# Recognition of a Sphingopyxis EexN family lipoprotein by a nanobody

The target was an EexN family lipoprotein from Sphingopyxis.

Target sequence: MTLAIAVTLAACGRSEPRSLQYFESHLEEARDIVAACEDDTHRGDECQNASIAVETAEAREKFKRFRGK

Starting nanobody, numbered sequentially along the chain: QVQLVETGGGLVQPGGSLKLSCAASGSISSITLMGWYRQAPGKQRELVATMTSFGVILSEDSVKGRFTISRDNAKNTVYLQMNSLKPEDTAVYYCNAISRGVGAKEYWGQGTQVTVSS

The two are predicted to dock like this:
């Protein structure tokens, strides 16, 4: 029988704004944060970091679509 | 709705330079990506360079080192400095802008002709 203990101290690890590098590797989360920032339900430096990550990914996707399709 | 107006095209000799400008007007508060495409006669439109509102640049390998995209967010204007022009750069150059938000939309300018010919 496998006992999974998912006790995390994520609150301490999230006292600082998540970085641009974090959002670049977690684009789904970045898109959620951008949406929340547009609705004013999220604020602070994460809004800029998430927006940069999402815009950069969109730009890269445009180059992929142009080339690949 | 957003209107894009390109200027700066023309006729230039090989090795010459041109600077294209594209000004956005209208409902511009949600514009994120702005960039340049080109279409040569008989060819498909190709993406030349694009720039985020935060200054991240992506450009086609064939123009790197010769073309520089820049942007003035206060004026909602994107530029393309084209140096070391070649006959192969002859095309209609189109400005492109993307708005974010509900119903994200893509906008195009009318195009400006660039002709590189001796």
């Amino acid at each position: 029988m496998t006992l999974a203990i998912a006790v995390t101290l994520a609150a301490c690890g999230r006292s600082e704004p998540r970085s641009l590098q974090y959002f670049e590797s977690h684009l789904e989360e970045a898109r959620d944060i951008v949406a929340a920032c547009e609705d004013d339900t999220h604020r602070g430096d994460e809004c800029q970091n998430a927006s940069i990550a999402v815009e950069t990914a969109e730009a890269r996707e445009k180059f992929k679509r142009f080339r690949g399709k | 709705q957003v209107q894009l107006v390109e200027t700066g095209g023309g006729l230039v000799q090989p090795g010459g330079s041109l600077k294209l400008s594209c000004a956005a007007s209208g409902s511009i508060s949600s514009i994120t990506l702005m960039g340049w495409y080109r279409q040569a006669p008989g060819k498909q439109r190709e993406l030349v360079a694009t720039m985020t509102s935060f200054g991240v640049i992506l450009s086609e390998d064939s123009v790197k080192g010769r073309f520089t995209i820049s942007r003035d967010n206060a004026k909602n204007t994107v530029y393309l400095q084209m140096n070391s022009l070649k006959p192969e750069d002859t095309a209609v150059y189109y400005c492109n802008a993307i708005s974010r938000g509900v119903g994200a939309k893509e906008y195009w300018g009318q195009g400006t002709q660039v002709t590189v010919s001796s």

All structures and effects on binding described here were computed predictions, not measurements.

## Step 1: I98D

Judged against the starting nanobody, I98D conferred improved predicted binding, and the variant became the current lead. In CDR3, Ile98 had only grazed target Lys62, whereas Asp98 formed a salt bridge with it. Binder Leu33 also gained packing against that lysine, and binder Asn96 a hydrogen bond to it. Pairing the positive charge probably explained the benefit.

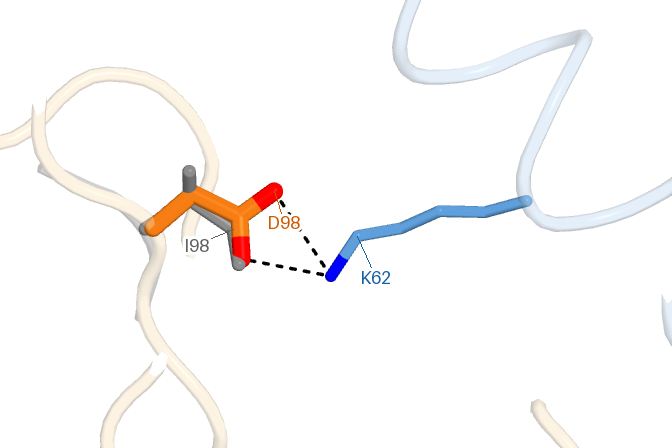
I98D beside target Lys62, with the old side chain gray, the new one orange and the target blue. Here and below, any dashes link polar atoms that lie close in one sampled model; the text goes by what most predictions agree on, which may be fewer bonds.

## Step 2: F54I

With F54I in place, the modelled binder fell far short of the current lead. Phe54, in CDR2, had rested on target Gln48, Ser51, Ile52 and Glu55, but the variant could not be placed reliably. A β-branched side chain may have fitted this helical surface less well than a flat ring.

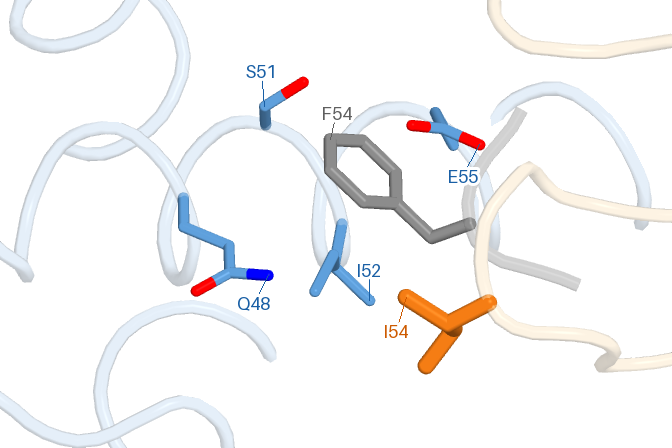
F54I with target Gln48, Ser51, Ile52 and Glu55.

## Step 3: L33R/E106S

The L33R/E106S variant was predicted to perform far worse than the current lead, and its binding mode was uncertain. Leu33, in CDR1, had packed against target Glu55, Glu58, Ala59 and Lys62, while binder Glu106 had paired with Lys62. Arginine may have crowded that patch and repelled the lysine, although the mutations were not separated.

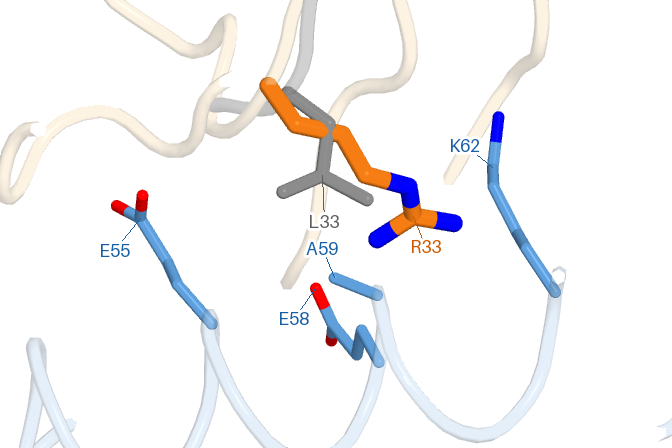
L33R, overlaid on the earlier pose, with target Glu55, Glu58, Ala59 and Lys62.

## Step 4: F54L

The F54L variant was expected to associate less readily than the current lead. Leu54 still reached target Gln48 and Ile52 but lost Ser51 and Glu55. Packing elsewhere on target Phe63 and Phe66 thinned, and a new salt bridge from binder Glu60 to target Arg67 did not compensate. Hydrophobicity alone seemed unable to replace the ring.

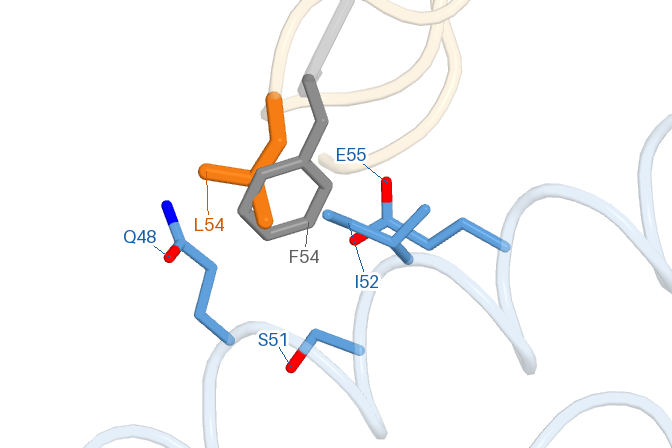
F54L with target Gln48, Ser51, Ile52 and Glu55.

## Step 5: L58A

Once the binder acquired L58A, its modelled complex was less stable than the current lead's. Leu58, in CDR2, had spanned target Ala59, Arg60 and Phe63, while alanine reached only Phe63. Binder Leu33, Leu47 and Thr50 also lost contacts, suggesting that the longer side chain supported the surrounding packing.

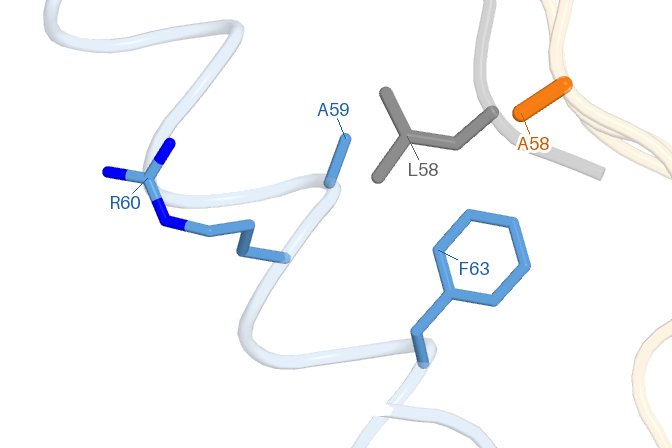
L58A with target Ala59, Arg60 and Phe63.

## Step 6: D98G

Set against the current lead, D98G came out worse in the prediction. Glycine gave up the salt bridge to target Lys62 and made no lasting contact, supporting the inference that the carboxylate itself had helped in Step 1.

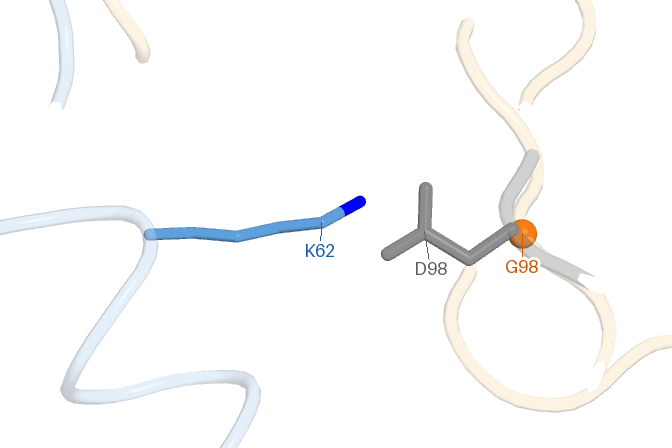
D98G beside target Lys62.

## Step 7: M34Y/F54H/V102R

M34Y/F54H/V102R conferred essentially no change in predicted binding, and the current lead was retained. Binder His54 packed against target Ser51 and Ile52 and hydrogen-bonded to the serine, but lost phenylalanine's contacts with Gln48 and Glu55. Binder positions 34 and 102 had no persistent target contact before or after. Opposing effects could have cancelled.

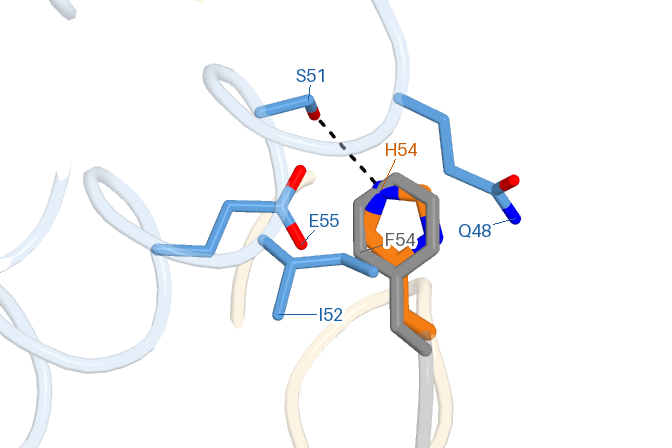
F54H with target Gln48, Ser51, Ile52 and Glu55.

## Step 8: S59Y/E106V

With S59Y/E106V in place, the modelled binder appeared to match the current lead, and neither mutation was kept. Binder residue 59 merely brushed target Phe63 in either form, while binder Glu60 gained packing there. Val106 gave up the salt bridge to target Lys62, which seemed dispensable here, perhaps because binder Asp98 remained.

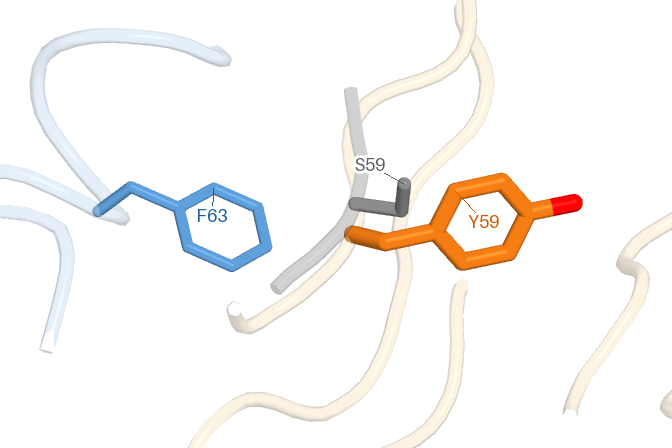
S59Y beside target Phe63.

## Step 9: T52R/F54G

Against the target, the T52R/F54G variant was predicted to perform far worse than the current lead. Binder Thr52 and Phe54 had both leaned on target Glu55, and no dependable pose emerged after their replacement. Loss of the ring, crowding by arginine or both could have been responsible.

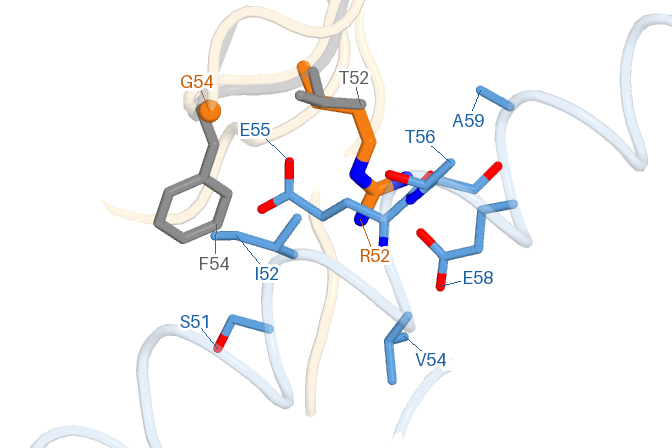
T52R/F54G, overlaid on the earlier pose, with target residues including Ser51, Ile52 and Glu55.

## Step 10: T32I/N96Y

The T32I/N96Y variant was expected to associate far less readily than the current lead. Binder Thr32 had touched target Glu55, and binder Asn96 had hydrogen-bonded to target Lys62. Bulkier, less polar replacements may have suited these charged neighbours poorly, but the complex was too uncertain to show how.

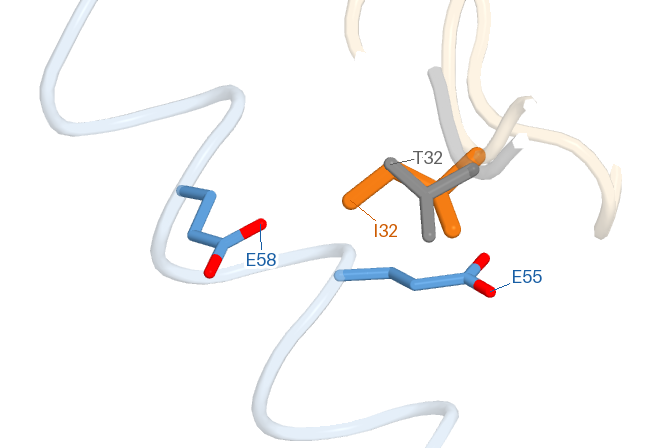
T32I with target Glu55 and Glu58.

## Step 11: F54H/V102R

When the binder acquired F54H/V102R, the predicted complex became more stable, and this variant took over as the current lead. His54 again traded broader packing for a hydrogen bond to target Ser51, while Arg102, in CDR3, found no steady partner in this model. Neither could be credited alone. Step 7 differed only by M34Y, so that mutation had apparently offset the gain without touching the target.

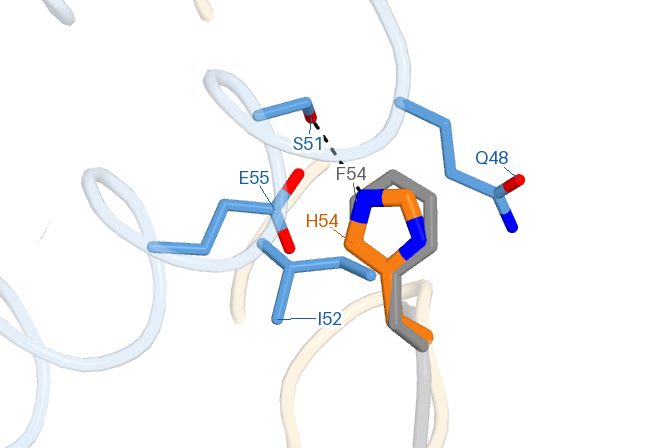
F54H alongside target Gln48, Ser51, Ile52 and Glu55.

## Step 12: S30K/I31F/K105E

Judged against the current lead, S30K/I31F/K105E conferred improved predicted binding, and all three mutations were carried forward. None of these CDR1 and CDR3 positions held a direct target contact, before or after. Although some packing elsewhere lapsed, framework Arg45 gained a main-chain hydrogen bond with target Gly68, and framework Glu46 settled against target Arg67 and Gly68. The benefit may have been indirect, but the contacts did not reveal its cause.

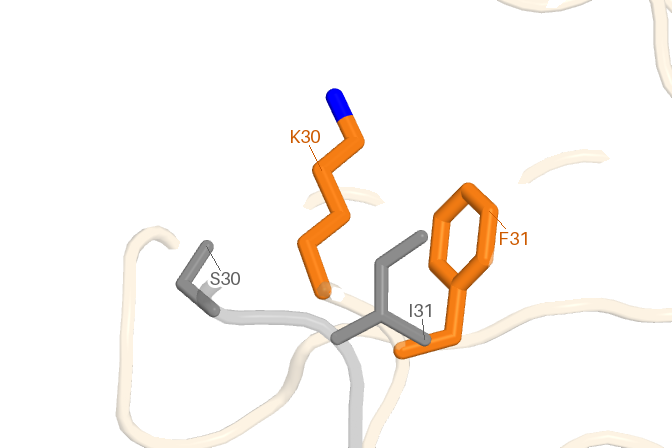
S30K/I31F, with no target residue near enough to draw.

## Step 13: L33A/G101L

With L33A/G101L in place, the modelled binder underperformed the current lead by a wide margin. Ala33 lost leucine's packing against target Glu58, Ala59 and Lys62. Binder Leu101 reached target Val54, but the framework hydrogen bond to target Gly68 disappeared. A gap at position 33 was a plausible cause, though replacing the glycine may also have mattered.

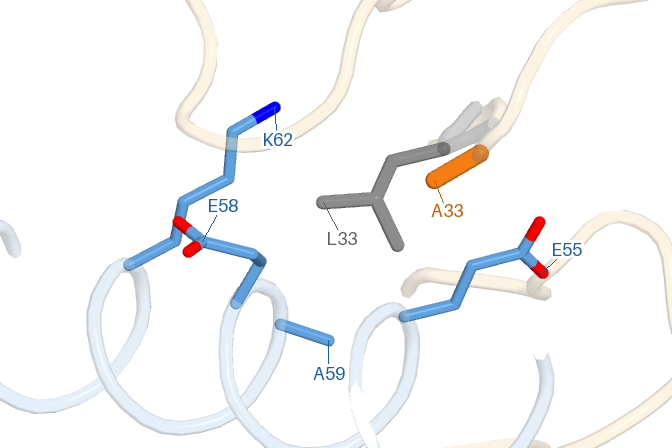
L33A with target Glu55, Glu58, Ala59 and Lys62.

## Step 14: H54F/G101S/E105R

The H54F/G101S/E105R variant was computed to perform worse than the current lead. Phe54 recovered target Gln48 and Glu55 but forfeited the hydrogen bond to Ser51, while binder residues 101 and 105 stayed without regular partners. Despite gains along the target helix, framework contacts with target Arg67 and Gly68 were lost. No single mutation could be blamed.

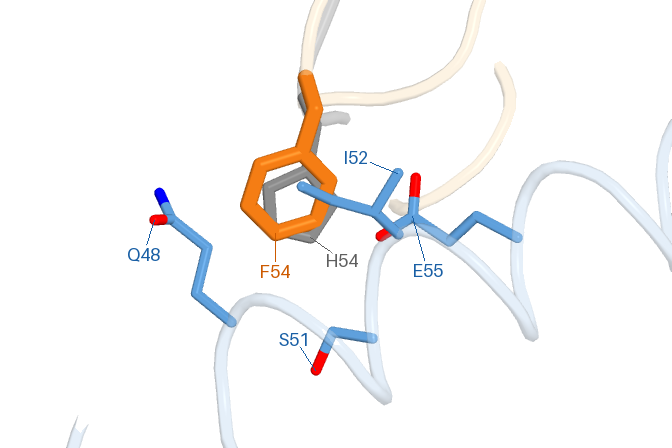
H54F with target Gln48, Ser51, Ile52 and Glu55.

## Step 15: T32D/T50N/L58R

The T32D/T50N/L58R variant was predicted to associate less readily than the current lead. Binder Asn50 sat more closely on target Ala59 and Phe63 than threonine had, and hydrogen-bonded to the Ala59 backbone. However, binder Asp32 lay near target Glu55, and binder Arg58 near target Arg60. Repulsion at these formerly neutral positions probably outweighed the gain, and framework contacts with the target's tail also diminished.

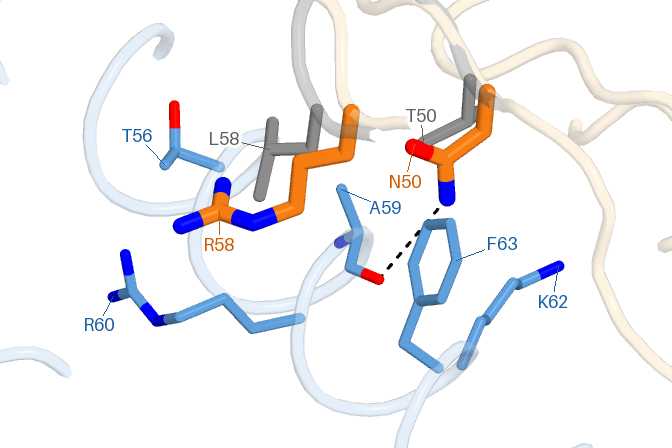
T50N/L58R with target Thr56, Ala59, Arg60, Lys62 and Phe63.

## Step 16: L33F/H54N

On acquiring L33F/H54N, the binder was expected to form a far less stable complex than the current lead. Local contacts did not explain this: Phe33 retained leucine's partners, and Asn54 hydrogen-bonded to target Ser51 and Glu55. Framework contacts with target Arg67 and Gly68 were lost, so the changed shapes may have shifted the binder.

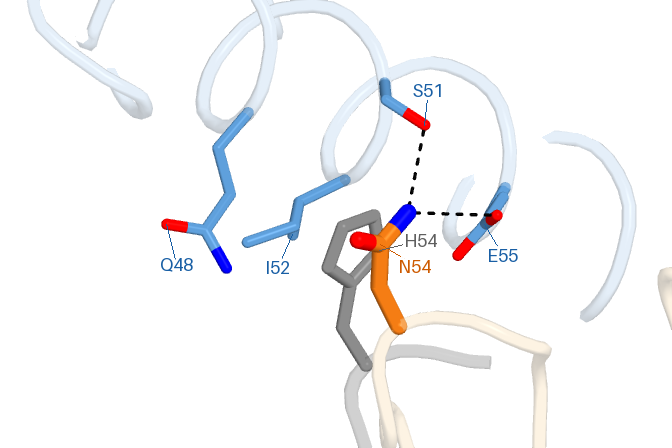
H54N with target Gln48, Ser51, Ile52 and Glu55.

## Step 17: G101V

Set against the current lead, G101V gave worse predicted binding. Neither residue engaged the target steadily, yet binder Arg102 lost a salt bridge that it made with target Glu38 in the current lead, and binder Arg45 lost its bond to target Gly68. Glycine may have permitted a CDR3 conformation that valine hindered.

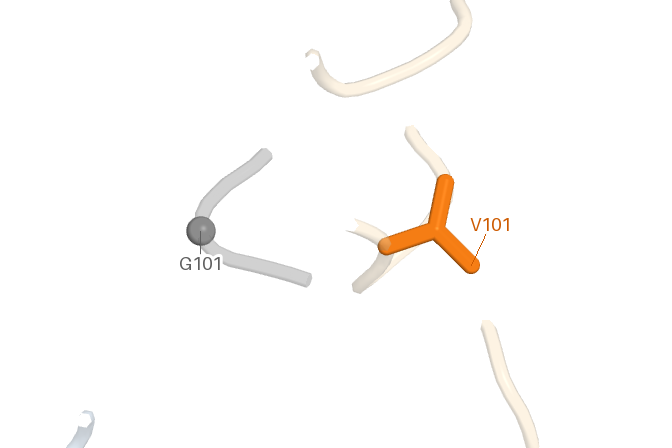
G101V, with the old binder overlaid on the new pose and no target residue near enough to draw.

## The design carrying S30K/I31F/F54H/I98D/V102R/K105E

The best design combined Steps 1, 11 and 12. It was predicted to bind far better than the starting nanobody, with moderate confidence in its interface.

Final sequence: QVQLVETGGGLVQPGGSLKLSCAASGSISKFTLMGWYRQAPGKQRELVATMTSHGVILSEDSVKGRFTISRDNAKNTVYLQMNSLKPEDTAVYYCNADSRGRGAEEYWGQGTQVTVSS

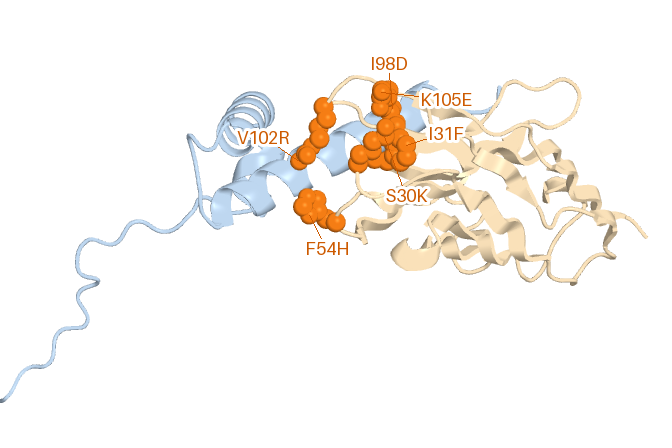
The whole complex, with the target pale blue, the binder pale orange and the mutated side chains as orange spheres.

## What the predictions favored

Along the target helix, the predictions favored an acid at binder position 98 facing target Lys62, and a flat ring at 54 against target Ser51 and Ile52, with histidine adding a hydrogen bond. Leucines at binder positions 33 and 58 suited the surface around target Ala59, while small polar residues at 32, 52 and 53 met target Glu55.

At the margins, the favored design kept Gly101, paired Arg102 with target Glu38 and laid framework residues 44 to 47 along the target's tail, from Phe66 to Lys69.

The predictions argued against aliphatic residues at binder position 54, shortening Leu58, removing Asp98 and adding bulk at 34 or 101. Less conclusively, because the mutations came in combination, they also disfavored resizing Leu33 and placing like charges beside target Glu55 or Arg60.